The target is the Type-F conjugative transfer system protein TraW, from unclassified Alphaproteobacteria.

Target sequence: MKTLSFLLSFLITDYWLLITAKAVDLGIHGHTFEIEEPDLLKQIEHKLEALEKDGSLARDQETLLKRAEDGIRLPQPVTGITKATTSRIFYYDPSLVVPYNLKDHKGRIFQKAGTRFNPLTLRSLSSPLIFIDGEDEAQVSWVSVSSIESSFKTHIQPKIILTSGAPFALMEKWKQPVYFDQGGRLTKKLKIKHVPAVVVQEGLKLKVSEIALEDTQ

Starting minibinder sequence: METKDELTERLDRIARELGISPKEFFNFFLLYVFLQLFPDPDSPQPPEEFDERLEEFLDRVEEAIERRRR

Predicted starting complex, target first:
């Protein structure tokens, strides 16, 4: 009975293997899913992606340019984030839990309440996330050293995400991407309240480490 | 905002419209949610609550279906 969830997991496993090639051949390796409607899955994914892209590009080019310009220059600082004065570690479980029975029109339950789906069984966090206050020179300096050390140990470059400051200025300085947590969406999701914070995957959970820099000399 | 009964009926109706089982359609919802676990920081973040996430997904699929019919 869990076979549909595992069949989708099997197809998503193939998707992970193919994601680096950017070719999506979801049906060929999953014999029960792919065959007769490769157009359906591709159609849903394509239309969802096209709606996001077309909406951004086709509707208002001037608004898009202004939005990009504002995002580059001075994003609004994330509220509720402060410098860590005490180091703490906690774990985030990204599972989706079905909150109630889902029934078809004949009253048959096709998903039970309490069923758990953990996306980390299907797709790993591709690189560590590092959250900093980009206007705090100590944090900026710390991330430069920590990013170099992490790169040597894992050969994976972490993603640097600002909660305050101008990402474009750091991106030009470091010659690498620097992101911003617009509206505090990621920090709120991950329950981060203090920066610097490092997020890495450990098994089926994400380990979140808020780091007091005074402790790391 | 739709109730859980309304959302469940809508999920089942859209699945029938697409010619797939509601369980298969729910698997597409899982895929949609999981692909947005770590969204591009520049993209709108999906809602956190199950009902809000499901409603957003159903809205997008239904909008795409309506555009295809025209």

All structures here are computed, and every effect on binding is a prediction drawn from them rather than a measurement.

The first trial makes the replacements K4Y/N27D, which would seem to leave predicted affinity far lower. In the starting binder, K4 of helix 1 rests against target Y100, and N27 of helix 2 grazes target L4 and L8. The variant cannot be placed reliably on the target, so its contacts offer no explanation. A new charge beside leucines may be costly, but the bulky tyrosine could equally be responsible.

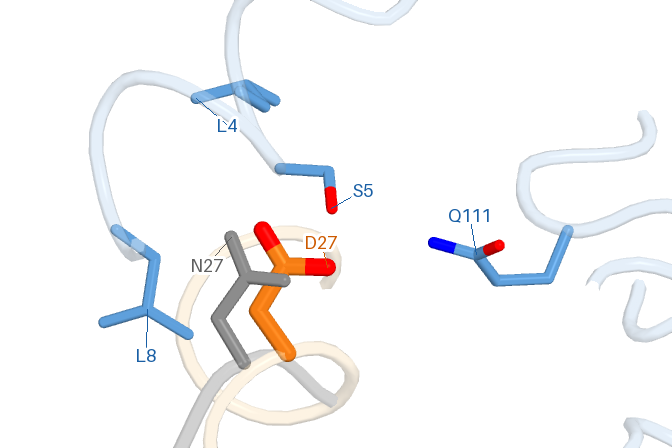
N27D laid onto the earlier design's pose near target L4, S5, L8 and Q111, with the old side chain gray, the new one orange and target residues blue. Only one of the repeated predictions is pictured each time, with dashes for its possible hydrogen bonds; only those that persist from model to model count as bonds in the text.

With L7Y/E48D, modeled engagement of the target wanes. Binder position 7, in helix 1, only brushes target Y100 as either leucine or tyrosine. In the loop after helix 2, D48 forms a salt bridge with target K189 that E48 lacked, but the binder moves and its V33 leaves target L96. A new ion pair evidently does not guarantee a net gain.

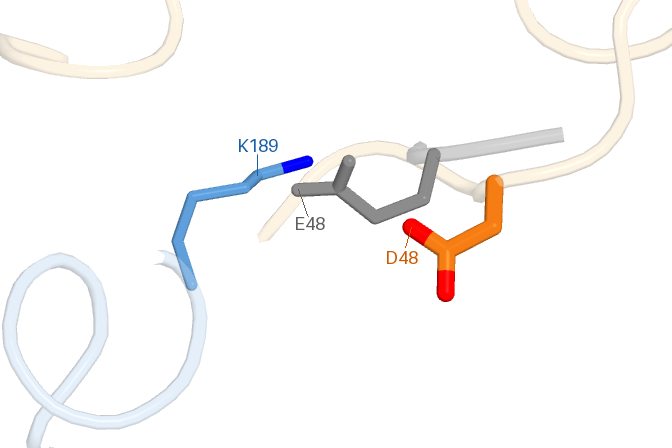
E48D beside target K189.

Benchmarked against the best design so far, still the starting sequence, F28A/F50Y ranks far lower for predicted binding. Binder F28, in helix 2, lies against target L41, while F50, in helix 3, covers target L96, P99 and Y100. Alanine removes a ring from one nonpolar contact, and tyrosine brings a hydroxyl to the other. No dependable complex emerges to show which matters.

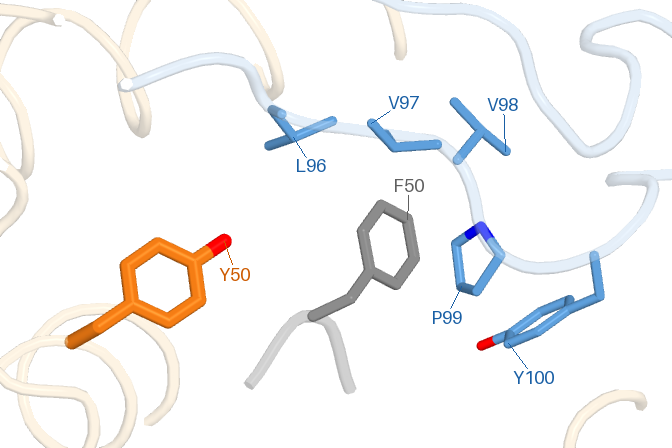
F50Y laid onto the earlier design's pose beside target L96, V97, V98, P99 and Y100.

With L30F/F50T, the binder is predicted to fall far below the best design so far. Its L30, in helix 2, fits among target L8, L96 and F117, where phenylalanine might be crowded. Threonine at 50 offers much less nonpolar surface than the ring it replaces. Both explanations are tentative, since the variant's placement is again uncertain.

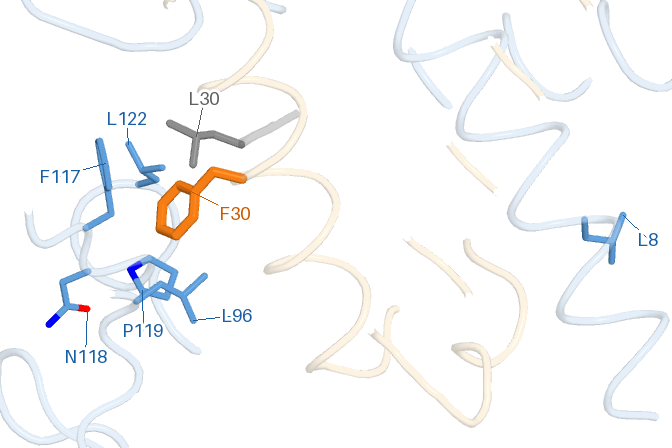
L30F among target L8, L96, F117, N118, P119 and L122.

Here is what P39E/A64E does to the binder: it raises predicted affinity. At the end of helix 2, P39 touched target L186. E39 instead forms a salt bridge with target K159 and hydrogen bonds to the side chain and backbone of target S126. In helix 3, the previously unengaged position 64 now meets target F10, although its glutamate lies near the like charge of target D14. As the binder resettles, its F34 gains target R123 and its P41 gains target K159 and I161, while V33 loses target L96.

The well-matched polar partners of E39 are the likeliest source of the gain, though the replacements are not separated. Both are carried forward.

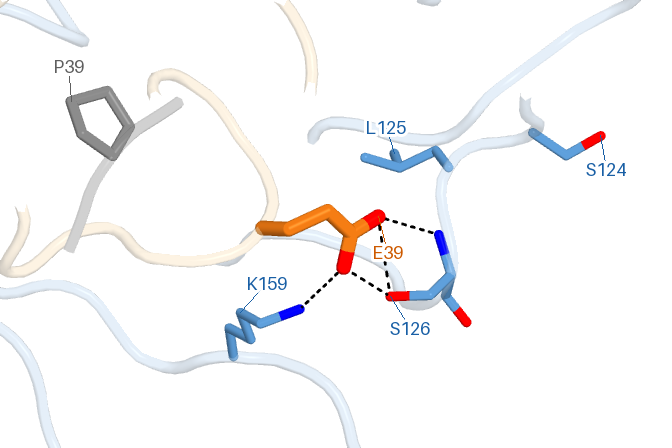
P39E near target S124, L125, S126 and K159, with the old binder laid onto the new pose.

Incorporating S43Q/D51I is expected to reduce affinity. The binder's loop residue S43 uses its backbone to hydrogen bond with target R185, a link that disappears with glutamine. In helix 3, I51 still leans on target Y100 but cannot reproduce the hydrogen bond made by D51. The repositioned binder also loses a salt bridge from E48 to target K189. Giving up these polar interactions plausibly accounts for the decline.

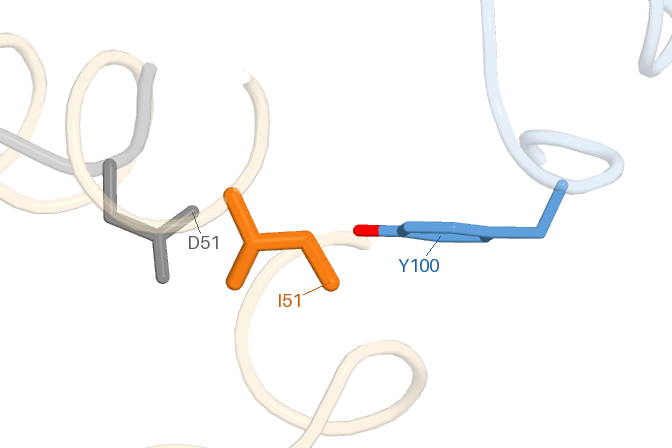
D51I beside target Y100.

It would seem that F50I/R53Q, both in helix 3, leaves predicted affinity about where it was. I50 keeps target P99 but gives up target L96 and Y100, while Q53 removes a positive charge from near target K189. Binder K23 and N27 also pick up target Q111 as other contacts loosen. Relief of repulsion may offset the lost packing, and position 50 apparently need not be aromatic. Neither replacement is kept.

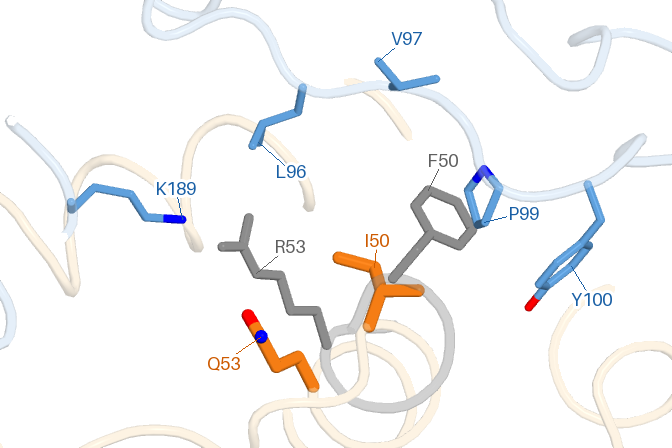
F50I and R53Q with target L96, V97, P99, Y100 and K189.

Predicted engagement weakens with F34L/L35G, at neighboring positions in helix 2. Leucine at 34 retains target P119 and L120 but no longer reaches target R123, and glycine at 35 erases a faint contact with that arginine. Farther along, binder E39 loses its hydrogen bonds to target S126, and F38 leaves target L206. A smaller side chain next to a helix-weakening glycine may unsettle this whole segment, despite some new packing elsewhere.

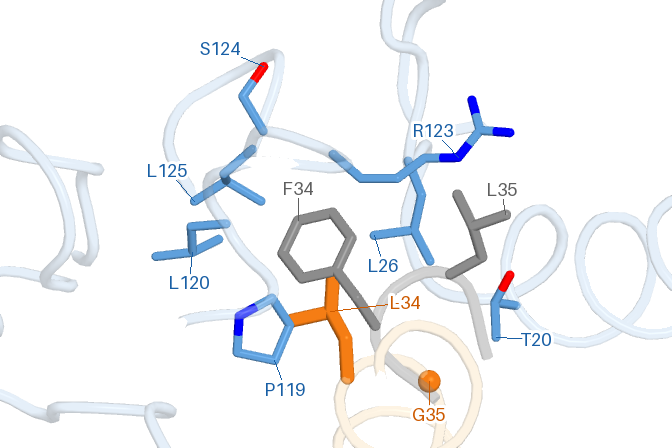
F34L and L35G near target P119, L120, R123, S124 and L125.

Set against the best design so far, K4E/L35T/D40N ranks higher for predicted binding. Binder E4 lies against target Y100 as lysine did, and T35 skims target R123 as leucine did. In the loop, N40 exchanges slight contacts with target Y15 and R185 for an equally slight one with target I12. Binder F34 even loses target R123. The contacts do not explain the improvement, and all three replacements go forward together.

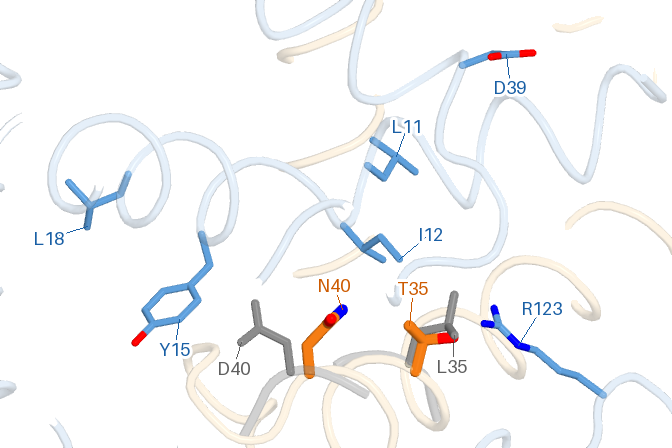
L35T and D40N with target L11, I12, Y15, L18, D39 and R123.

With L37E/P41L, the binder is predicted to rank above the best design so far. In helix 2, L37 made only glancing contact with target L186 and K189. E37 forms a salt bridge with target R185 and lies along target K189, a natural fit for an acid among basic residues. Binder L41, in the loop, keeps proline's target partners K159, I161 and Y179, perhaps fitting them more closely.

A change in seating also brings binder K23, L30 and V33 against target F110, P119 and L96, respectively. Charge pairing and packing may both contribute, and both replacements are retained.

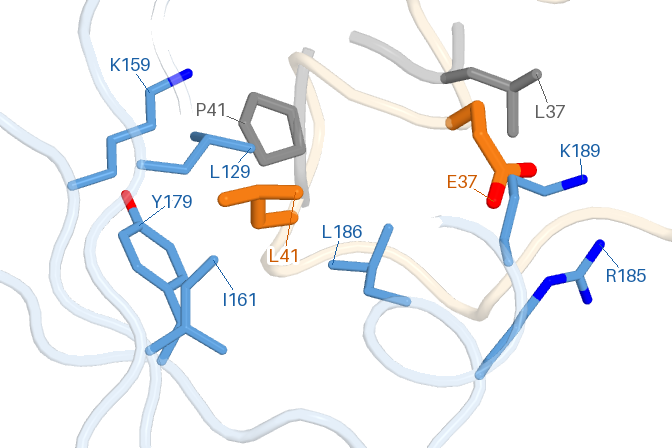
L37E and P41L with target L129, K159, I161, Y179, R185, L186 and K189.

The effect of K23Q/F28E, both in helix 2, is to lower predicted affinity. Q23 leaves target F110 and hydrogen bonds to target Q111, while E28 trades target L4 and L7 for target H29. The binder's L11, F29 and L30 also lose their respective contacts with target F110, L96 and P119. The new hydrogen bond seems poor compensation for such widespread loss of nonpolar packing.

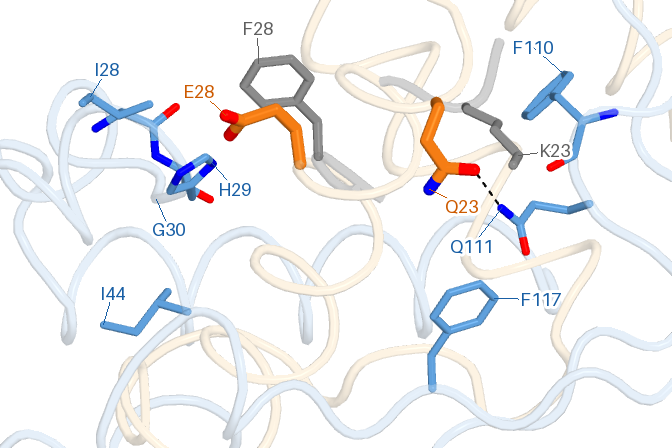
K23Q and F28E near target I28, H29, F110, Q111 and F117.

Incorporating L31V/Q45P is not expected to alter affinity appreciably. The shorter V31 in helix 2 still reaches target L122 and R123, and proline at loop position 45 rests against target R185 as glutamine did. Binder K23 slips off target F110, and F28 off target L7, without evident cost. Both replaced positions seem to accommodate a compact side chain, but the best design so far stands.

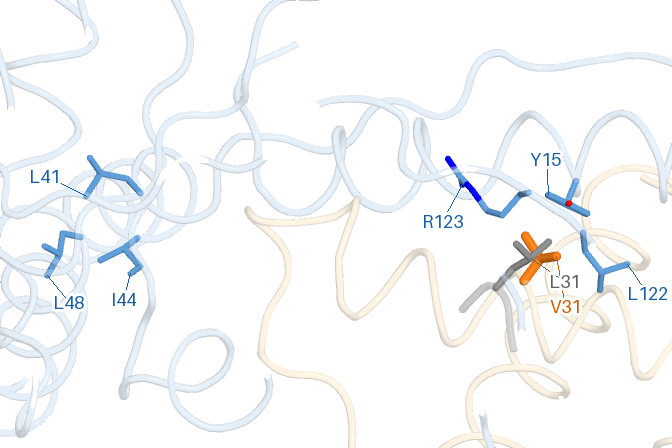
L31V near target Y15, L41, I44, L48, L122 and R123.

The combination F28E/Q45P/R60E appears to leave predicted affinity essentially unchanged. Binder E28 keeps only a trace of the ring's contact with target L7, and P45 again meets target R185. In helix 3, where R60 had no lasting partner, E60 just reaches target L4. The ring at 28 therefore looks dispensable in this design, which directs suspicion toward K23Q in the earlier K23Q/F28E pair.

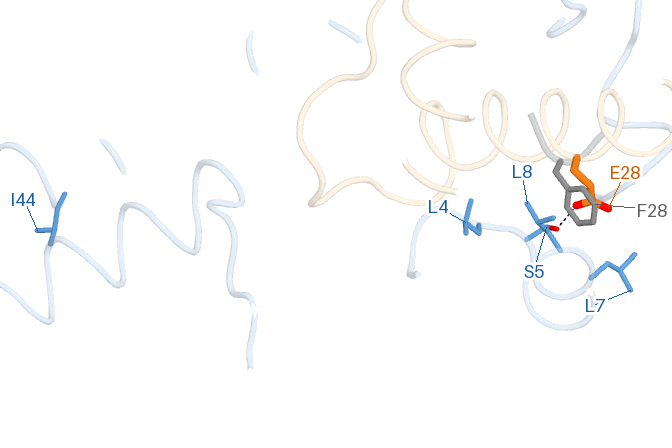
F28E near target L4, S5, L7, L8 and I44.

Modeled engagement declines with K23Q/R60E. Binder Q23 again abandons target F110 for a hydrogen bond to target Q111, and E60 settles against target L4. Both variants containing K23Q fare worse, whereas their companion replacements are tolerated together, so glutamine is the probable liability. Losing the contact between position 23 and target F110 is not a sufficient explanation, because L31V/Q45P loses it harmlessly. More suggestively, both Q23 variants also separate binder L30 from target P119.

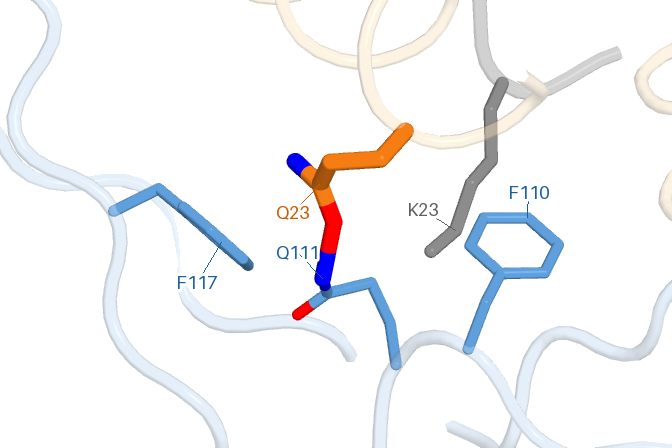
K23Q beside target F110, Q111 and F117.

Compared with the best design so far, F28E/E48D ranks about equally for predicted binding. Binder E28 lets go of target L4 and L7 without finding another stable partner, and D48 once more pairs with target K189. The two effects may cancel, or both may be small. In either case this salt bridge again comes without a net improvement, and the pair is not adopted.

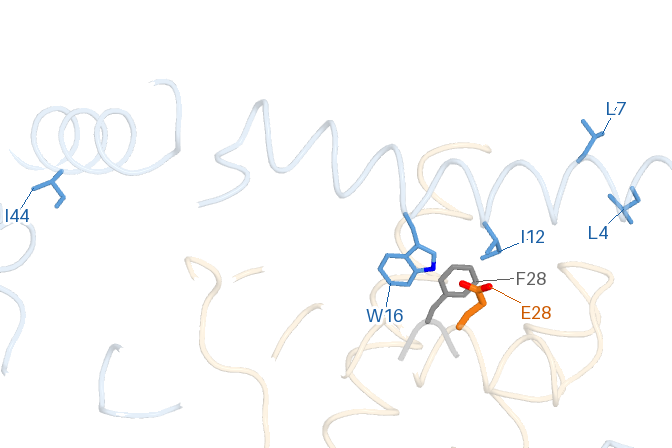
F28E near target L4, L7, I12, W16 and I44.

With E37V/R67K, the binder is predicted to rank far below the best design so far. Valine at 37 forfeits both the salt bridge to target R185 and the contact with target K189. Position 67, late in helix 3, has no persistent target contact as either arginine or lysine, which points to E37V as the likely cause. The interface also rearranges: binder N27, F29 and L30 lose target L122, L96 and P119, respectively, while F34 moves onto target L96 and F117. Beyond the missing charge, valine's poor helix-forming tendency may contribute.

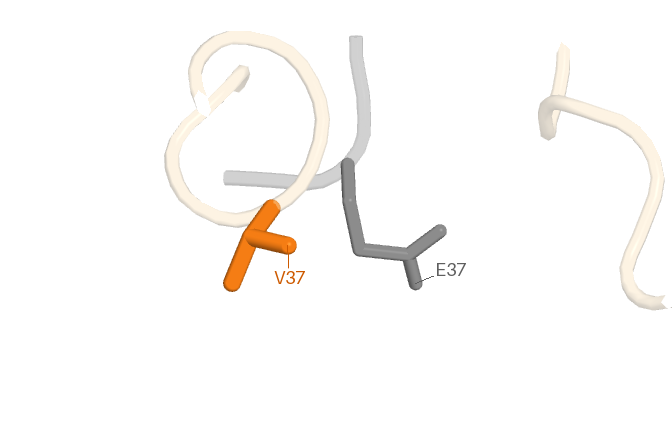
E37V, with the old binder laid onto the new pose and no target residue close enough to draw.

As for F28E/Q45P/E49S, it keeps predicted affinity about the same. Binder E28 drifts from target L4 and L7 to the fringe of target I28 and H29, P45 stays against target R185, and loop position 49 remains unengaged. Binder K23, L30 and F38 each shed some contact with no clear penalty. The wandering of E28 between variants suggests that it has no well-defined site on the target.

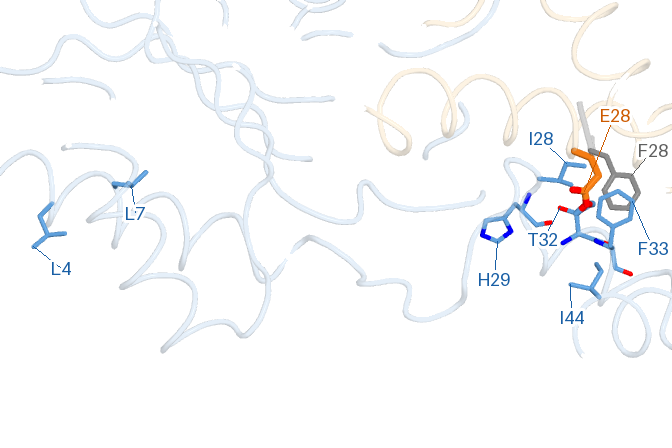
F28E near target L4, L7, I28, H29, T32, F33 and I44.

The best design overall carries K4E/L35T/L37E/P39E/D40N/P41L/A64E. It is predicted to bind far better than the starting design, and its interface is modeled with confidence.

Final sequence: METEDELTERLDRIARELGISPKEFFNFFLLYVFTQEFENLDSPQPPEEFDERLEEFLDRVEEEIERRRR

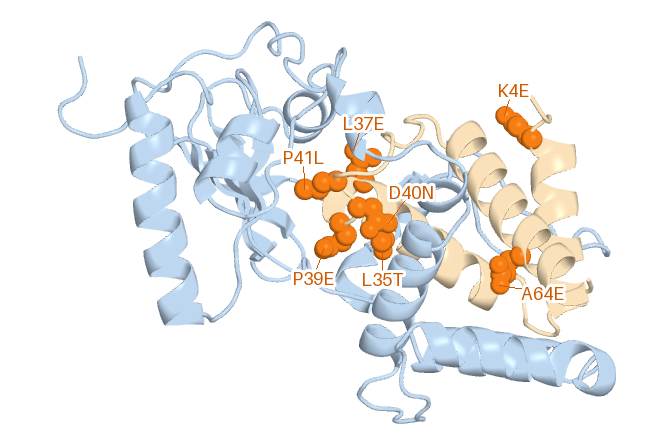
The final complex, with the target pale blue, the binder pale orange and the side chains that differ from the start shown as orange spheres.

The predictions favor a binder that presents a nonpolar helix face with acidic residues at its end. In helix 2, binder F26, F29, L30, V33 and F34 cover the target surface around L96, V98, F117, P119 and L122, while F38 sits among target Y92, L186, L190 and L206. Glutamate is favored at 37, facing target R185 and K189, and at 39, facing target K159, S126 and R123. Binder T35 also hydrogen bonds to target R123 in the final model, and the nonpolar L41 rests against target I161 and Y179.

The flanking helices complete the interface. Binder D12 and R16 hydrogen bond to target H105, though neither was varied. Position 50 appears to suit a sizable nonpolar side chain against target P99, and position 51 a hydrogen-bond partner for target Y100. Lysine is favored over glutamine at 23, whereas positions 28, 31, 45, 49 and 60 seem to allow some latitude.

The predictions argue against valine at 37, against trimming 34 and 35 together, and against giving up the hydrogen bonds at 43 and 51. K4Y/N27D, F28A/F50Y and L30F/F50T are also best avoided, although no single member can be blamed. An added salt bridge or hydrogen bond appears most useful when the surrounding packing survives it.